# Nanobody mutations at the interface with a helix-turn-helix regulator

The target is a helix-turn-helix transcriptional regulator from Actinomycetes, possibly a single domain of it.

Target sequence: MESLGTRAGLSRAAFARRFASVVGEPPLTYLTNWRTATAARLLHRSPAPLSTIAQHTGYTSEFAFAEAFKRHFGSPPGAYRKQLRTAADEPAADEPGASNGR

Starting nanobody, numbered sequentially: QVQLQESGGGLVQPGGSLRLSCAASGTILSTYLSGWYRQAPGKERELVASIGPGGFTNYAESVEGRFTISRDNVKNTLYLQMNSLKPEDTAMYYCRDFNTKSWGQGTQVTVSS

Predicted complex (target, then binder):
Amino acid sequence: MESLGTRAGLSRAAFARRFASVVGEPPLTYLTNWRTATAARLLHRSPAPLSTIAQHTGYTSEFAFAEAFKRHFGSPPGAYRKQLRTAADEPAADEPGASNGR
Amino acid sequence: QVQLQESGGGLVQPGGSLRLSCAASGTILSTYLSGWYRQAPGKERELVASIGPGGFTNYAESVEGRFTISRDNVKNTLYLQMNSLKPEDTAMYYCRDFNTKSWGQGTQVTVSS
């Protein structure tokens, strides 16, 4: 059956348009948004290793995950996690004598 | 010099809504990560929501589904729409620009019946 001719089913473009009309964005964009949002949530809410987060969000490697994450959030996932967790409290300054509490 | 100015806080009843604004100068918020933090009395400052340069968002579990972070790139302004407010949302809310590591002065939100 399939070897007798070209699979002329719904094209990727036609599928993407129909998906976007229902979901509000193309399928590949939706998947990337979901992976990235899920990863950011896990980085924020859990101590899970980067490799575990990469696997959970469907990346084949921690490297692929890190590159995609940096593209979307502007920093590598490890730096993102550190920034989120410590941004409320600045890292120790080189000269801590200048106190805002004074 | 970077300046972040929060506004829009106030006193509101439970179930009410507020929209916080953070007008930025000396930095372009759309080029990097930005976010809202809050600090309740006696507690550590915590991330409420963040938005990346591509518009990707992240929320604290306690506010997900109720709060929405957004950014107006023309006005260079970060927003936090807060719906279905609860007493535990009472805190000082701070805007943060992660590129310059800058904070605003904060705006108080008080949810009290």
């Amino acid at each position: 059956m399939e070897s007798l001719g070209t699979r002329a089913g719904l094209s990727r473009a036609a599928f993407a348009r129909r998906f976007a009309s229902v979901v509000g964005e193309p399928p590949l964009t939706y998947l990337t948004n979901w992976r990235t949002a899920t990863a950011a949530r896990l980085l924020h809410r859990s101590p899970a290793p980067l490799s575990t987060i990469a696997q959970h969000t469907g990346y084949t490697s921690e490297f692929a995950f890190a590159e995609a994450f940096k593209r979307h959030f502007g920093s590598p996932p490890g730096a993102y996690r550190k920034q989120l967790r410590t941004a409320a409290d600045e890292p120790a300054a080189d000269e801590p004598g200048a106190s805002n509490g004074r | 010099q970077v300046q972040l100015q929060e506004s829009g806080g106030g006193l509101v009843q439970p179930g009410g809504s507020l929209r916080l604004s953070c007008a930025a100068s000396g930095t372009i918020l759309s080029t990097y990560l930005s976010g809202w933090y809050r600090q309740a009395p006696g507690k550590e400052r915590e991330l409420v929501a963040s938005i990346g340069p591509g518009g990707f968002t992240n929320y604290a579990e306690s506010v997900e589904g109720r709060f929405t972070i957004s950014r107006d790139n023309v006005k260079n302004t970060l927003y936090l729409q807060m719906n279905s407010l609860k007493p535990e949302d009472t805190a000082m809310y701070y805007c943060r620009d992660f590129n310059t590591k800058s904070w605003g002065q904060g705006t108080q939100v008080t949810v009290s019946s």

All structures and effects described here are computed, not measured, and come from comparing predicted interfaces.

## Aromatic residues of the three CDRs

Round 1 mutates the binder's Tyr32 to Phe, in CDR1, where the ring rests on target Gly74. The mutation is expected to reduce affinity, so the parent sequence is kept. The variant cannot be placed reliably, but the result suggests that the hydroxyl, the only group removed, is useful.

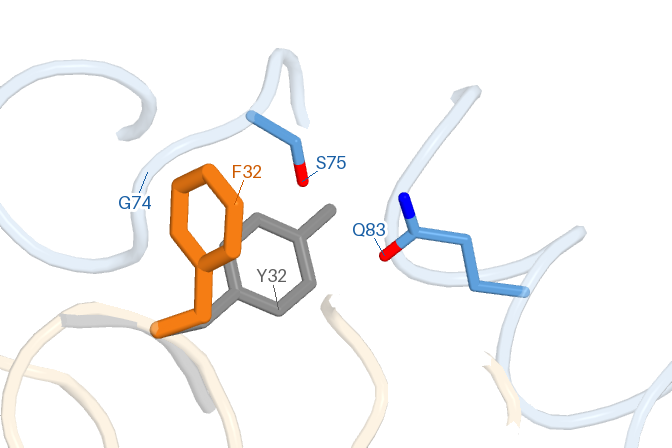
Tyr32 to Phe near target Gly74, Ser75 and Gln83, with the old side chain gray, the new one orange and target residues blue. Only one of the repeated predictions is pictured each time, with dashes for its possible hydrogen bonds; the discussion ignores those that don't recur across predictions.

Round 2 changes Phe56 to Glu in CDR2, replacing a ring that touches target Asn33, Thr36, His72 and Phe73. Computed binding goes down. No dependable pose emerges, and a carboxylate probably substitutes poorly for a ring against this partly aromatic patch.

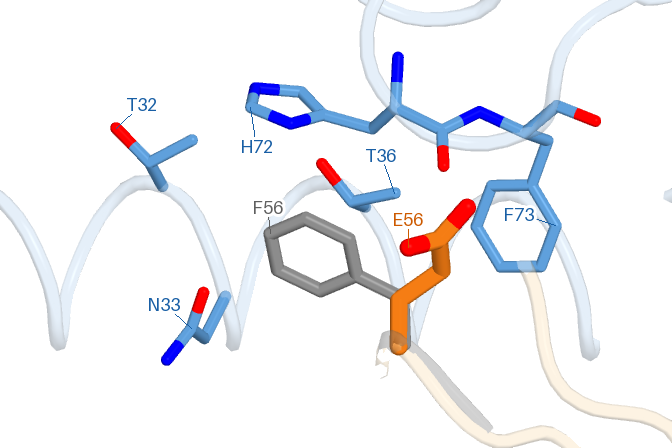
Phe56 to Glu, overlaid on the parent pose, with target Thr32, Asn33, Thr36, His72 and Phe73.

Round 3 combines Tyr32 to Leu, beside target Gly74, with Phe98 to Tyr in CDR3, which lies against target Gln83, Leu84 and Ala87. The pair comes out behind in the prediction. Its placement is uncertain, and the two effects cannot be separated.

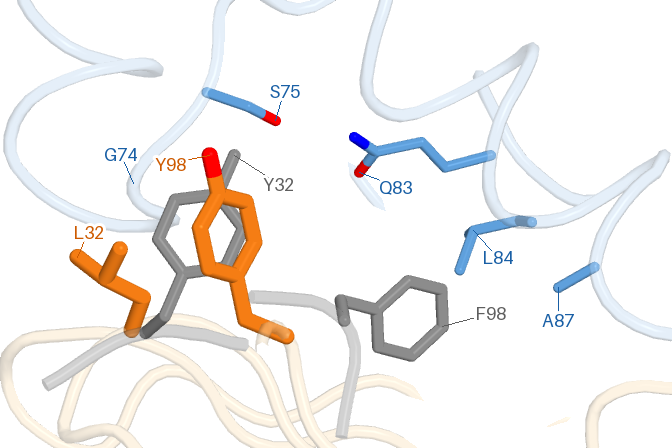
Tyr32 to Leu and Phe98 to Tyr, overlaid on the parent pose, with target Gly74, Ser75, Gln83, Leu84 and Ala87.

Round 4 tests Phe98 to Tyr alone, against the same stretch of target helix. This variant is less likely to bind, by the model. Its contacts are unresolved, but the added hydroxyl may be costly to bury near target Leu84 and Ala87.

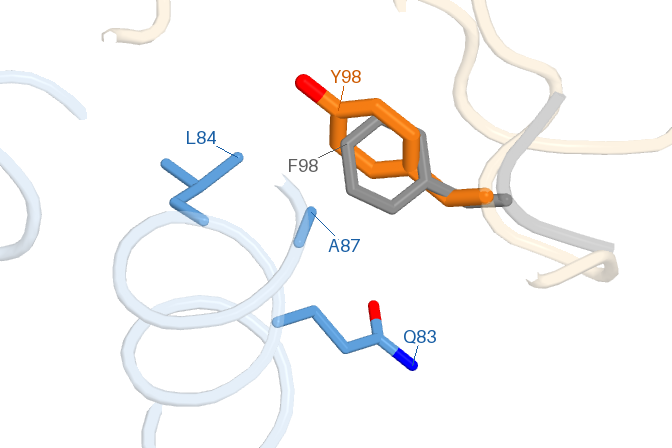
Phe98 to Tyr, overlaid on the parent pose, with target Gln83, Leu84 and Ala87.

## The flanks of CDR2

Round 5 mutates Ser50 to Ile, at a CDR2 position that hydrogen-bonds to target Tyr80. The change is expected to enhance affinity greatly and enters the parent sequence. Ile50 sits against both Tyr80 and Leu84 of the target, so covering this hydrophobic surface appears to be worth more than the hydrogen bond.

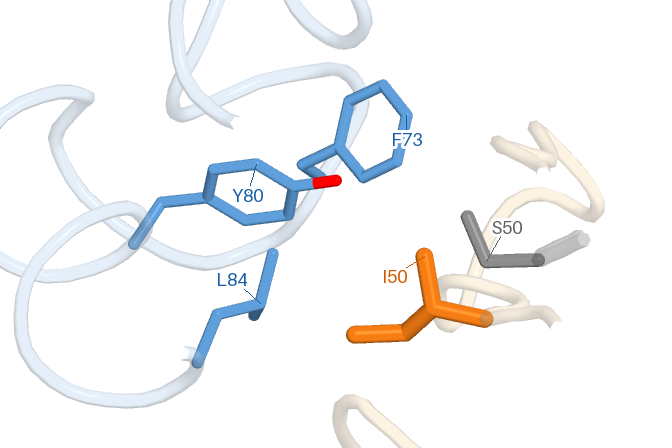
Ser50 to Ile, with target Phe73, Tyr80 and Leu84.

Round 6 pairs Tyr59 to Leu in CDR2 with Thr100 to Asn in CDR3. The Tyr59 backbone hydrogen-bonds to target Arg45, while Thr100 has no consistent partner. Computed binding goes down sharply. Without a trustworthy pose, neither mutation can be singled out.

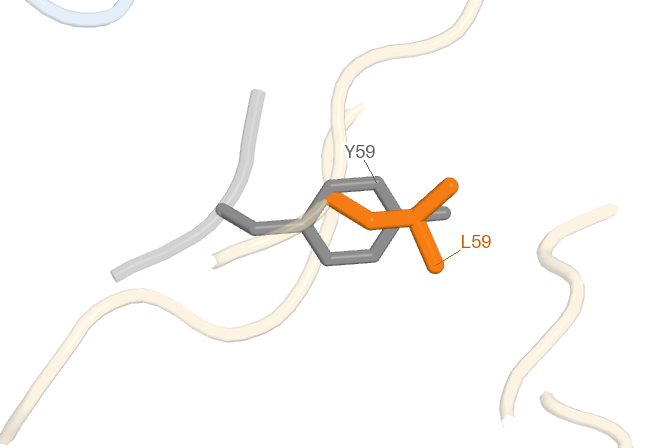
Tyr59 to Leu, with no target residue close enough to draw.

Round 7 changes Tyr59 to Gly, removing the side chain from the residue whose backbone meets target Arg45. The variant comes out ahead in the prediction and becomes the parent sequence. The backbone bond persists, while binder Glu64 loses a salt bridge to target Arg41. These contacts do not explain the gain.

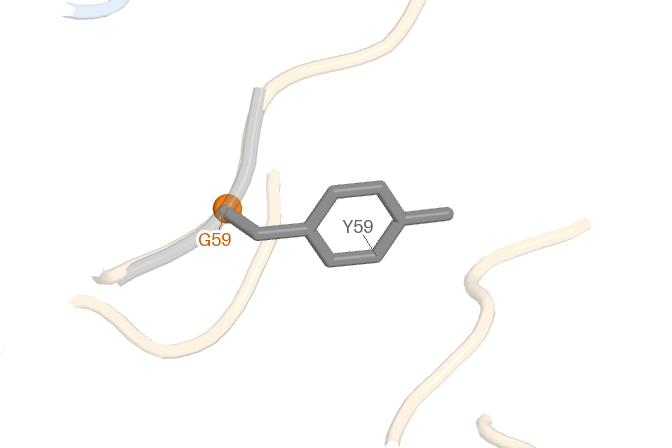
Tyr59 to Gly, with no target residue within drawing range.

## The base of CDR3

Round 8 mutates Arg96 to Phe, where the parent sequence forms a salt bridge with target Glu90. The result is expected to be a weaker binder. The ring leans on target Ala87, which apparently does not make up for the lost charge pair.

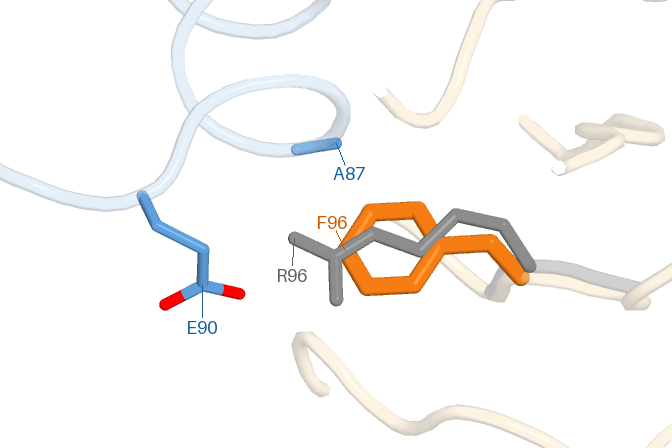
Arg96 to Phe, with target Ala87 and Glu90.

Round 9 changes Arg96 to Thr, putting a short polar residue at the same salt bridge. It comes out far behind in the prediction. Thr96 makes no lasting contact, and binder Tyr32 leaves target Ser75. Threonine probably lacks both the charge for Glu90 and the reach for Ala87.

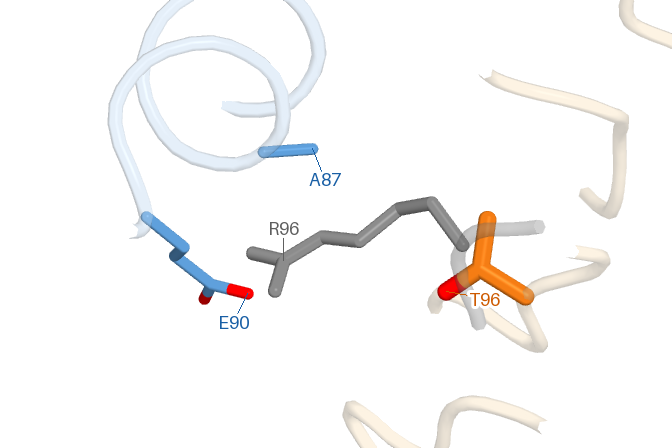
Arg96 to Thr, with target Ala87 and Glu90.

## CDR1, the CDR2 tip and other loop contacts

Round 10 mutates Ile28 to Thr, at a CDR1 position with no regular target contact. Computed binding is essentially unchanged, and the parent sequence stays. Binder Phe98 loses touch with target Ala87, but Thr28 itself remains unengaged, which may explain the tolerance.

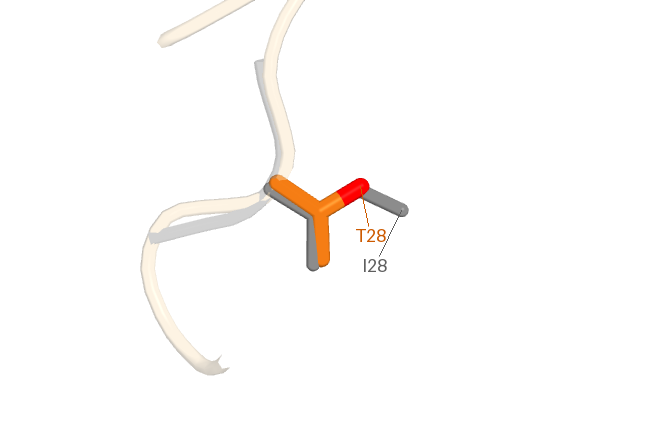
Ile28 to Thr, with no target residue near enough to show.

Round 11 changes Pro53 to Leu in CDR2, where proline lies on target Phe73 and Gly74. The prediction puts it about level with the parent sequence, which is retained. Leu53 still touches Gly74, and backbone hydrogen bonds join it to Phe73 and binder Gly54 to target His72. Losing proline's rigidity may offset those bonds.

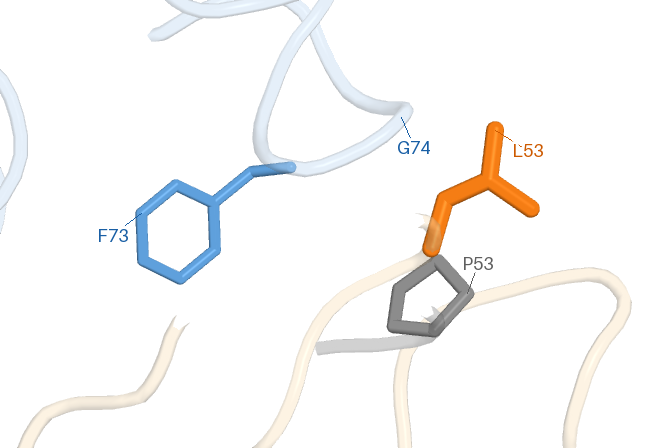
Pro53 to Leu, with target Phe73 and Gly74.

Round 12 combines Tyr32 to Asp with Pro53 to Ile. In this parent sequence, Tyr32 touches target Gly74, Ser75 and Gln83, hydrogen-bonding to Gln83, and Pro53 meets Phe73 and Gly74. The pair is expected to reduce affinity severely. Ile53 keeps proline's contacts, but Asp32 disengages and binder Leu33 loses target Phe73, although binder Arg45 gains a bond to the backbone of target Pro91. The missing tyrosine is a plausible cause, though it is not isolated here.

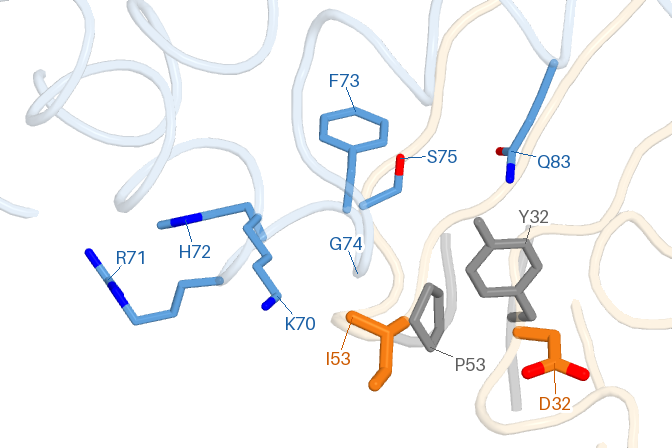
Tyr32 to Asp and Pro53 to Ile, with target Lys70 through Ser75 and Gln83.

Round 13 mutates Leu33 to Phe in CDR1, where leucine fits against target Phe73 and Tyr80. By the model, the variant is much less likely to bind. It has no well-defined pose, perhaps because the ring is too bulky for the space beside these aromatics.

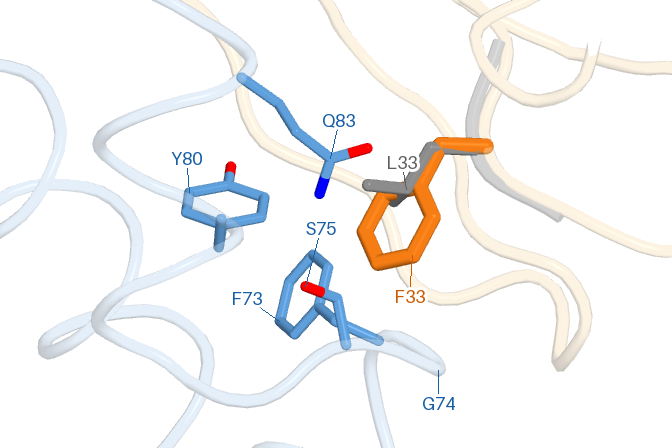
Leu33 to Phe, overlaid on the parent pose, with target Phe73, Gly74, Ser75, Tyr80 and Gln83.

Round 14 joins Phe56 to Leu, against target Asn33, His72 and Phe73, with Arg96 to Gln, at the bridge to target Glu90. Computed binding falls steeply. Leu56 keeps the ring's partners and adds target Thr36, but Gln96 only grazes target Ala87. Binder Tyr32 and Phe98 also lose packing against Gln83 and Ala87, respectively. The lost salt bridge probably contributes, as in rounds 8 and 9, though Leu56 may share the cost.

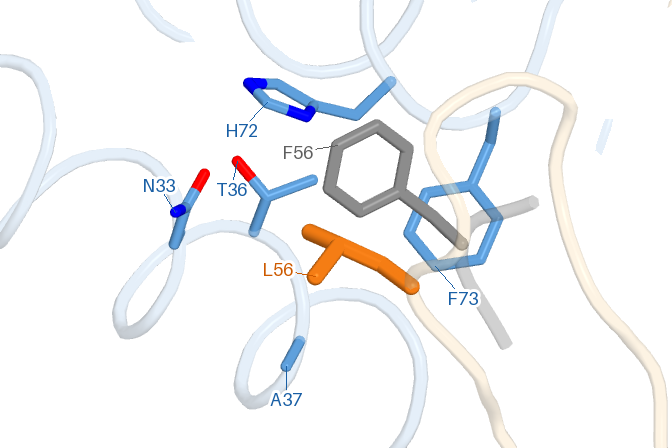
Phe56 to Leu, with target Asn33, Thr36, Ala37, His72 and Phe73.

Round 15 changes Leu33 to Met, beside target Phe73 and Tyr80, and Arg96 to Lys, opposite target Glu90. This design is expected to be a weaker binder. Lys96 preserves the salt bridge, and Met33 adds target Ser75 and Gln83 to leucine's partners, so the contacts leave the decline unexplained.

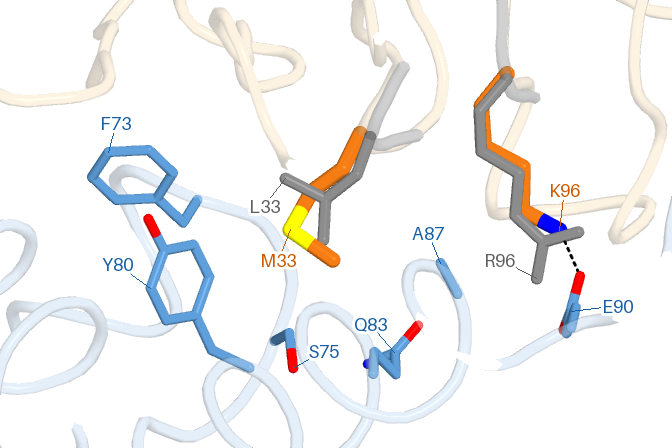
Leu33 to Met and Arg96 to Lys, with target Phe73, Ser75, Tyr80, Gln83, Ala87 and Glu90.

Round 16 combines Ile28 to Thr with the CDR2 mutation Gly54 to Asn. Neither original residue touches the target consistently. Computed binding goes up, and both mutations join the parent sequence. Asn54 hydrogen-bonds to the backbone of target Arg71, and binder Arg96 gains contact with target Ala87. Since Thr28 alone made little difference, the new amide is the likelier source of the gain.

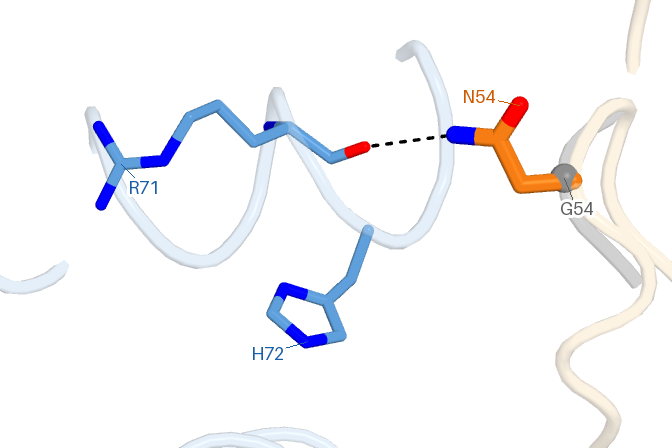
Gly54 to Asn, with target Arg71 and His72.

## Around target Phe73 and Tyr80

Round 17 mutates Leu33 to Val and Phe56 to Met. Both original residues touch target Phe73, with Leu33 also on target Tyr80 and Phe56 on target Asn33 and His72. The variant comes out far behind in the prediction. It cannot be positioned with confidence, and either the shorter valine or the missing ring could loosen the packing.

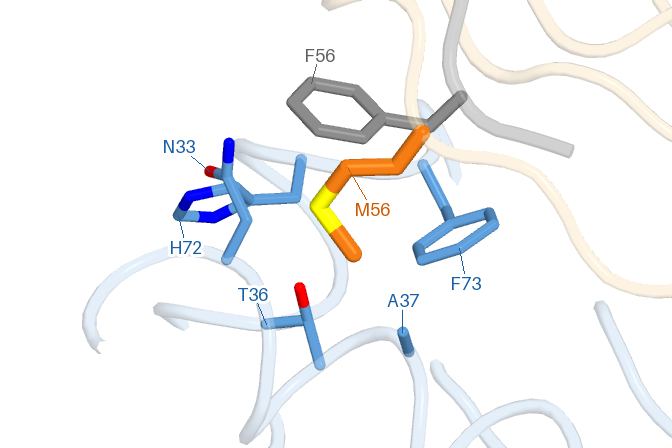
Phe56 to Met, with target Asn33, Thr36, Ala37, His72 and Phe73.

Round 18 changes Ile50 to Ser, restoring the starting residue where isoleucine covers target Tyr80 and Leu84. The reversion is expected to give a much weaker binder. Ser50 regains its bond to Tyr80, but binder Tyr32 loses target Ser75 and binder Asn58 loses its bond to the backbone of target Ala40. As in round 5, the site seems to prefer hydrophobic packing.

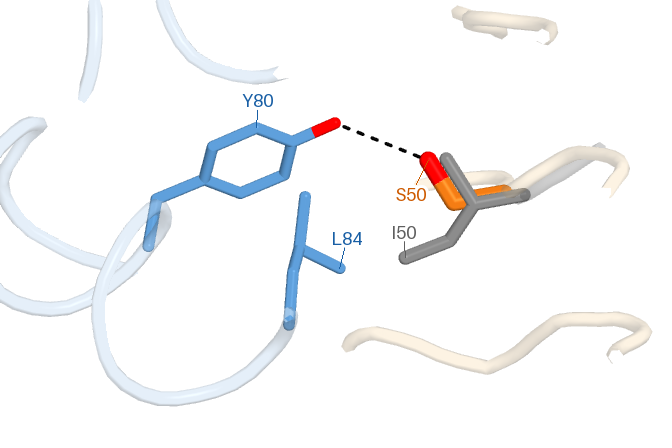
Ile50 to Ser, with target Tyr80 and Leu84.

Round 19 mutates Pro53 to Arg, over target Phe73 and Gly74. The mutation is expected to reduce affinity and is not kept. Arg53 touches Gly74 and forms a backbone bond with Phe73, as leucine did. Binder Tyr32 and Leu33 gain target Gly74 and Ser75, respectively, while binder Arg45 loses its bond to the backbone of target Glu90. Because leucine was tolerated, positive charge near target Lys70 and Arg71 may be responsible.

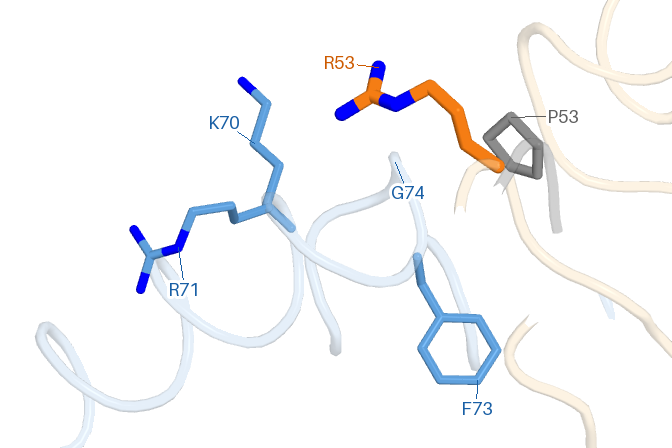
Pro53 to Arg, with target Lys70, Arg71, Phe73 and Gly74.

## The whole interface

The best design comes from round 16 and carries Ile28 to Thr, Ser50 to Ile, Gly54 to Asn and Tyr59 to Gly. It is expected to be a much stronger binder than the starting nanobody, and its interface is predicted with moderate confidence.

Final sequence: QVQLQESGGGLVQPGGSLRLSCAASGTTLSTYLSGWYRQAPGKERELVAIIGPNGFTNGAESVEGRFTISRDNVKNTLYLQMNSLKPEDTAMYYCRDFNTKSWGQGTQVTVSS

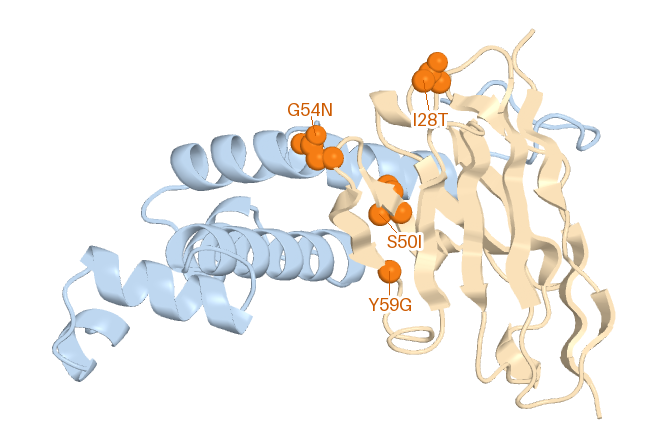
The final complex, with the target pale blue, the binder pale orange and side chains that differ from the start as orange spheres.

The predictions favor a binder that covers target Phe73, Tyr80 and Leu84 with well-fitted hydrophobic side chains. Isoleucine at binder position 50 gives the clearest gain, alongside leucine at 33 and phenylalanine at 56 and 98. Around this core, they favor tyrosine at 32 for target Gln83, arginine at 96 for target Glu90 and probably asparagine at 54 for the backbone of target Arg71. Glycine suffices at 59, where the contact uses the backbone. Binder framework residues Tyr37, Leu47 and Trp103 also line the interface but are untested.

The predictions argue against serine at 50, an added hydroxyl at 98, a ring at 33, negative charge at 56 and positive charge at 53. They also disfavor replacing Tyr32 or removing the positive charge at 96.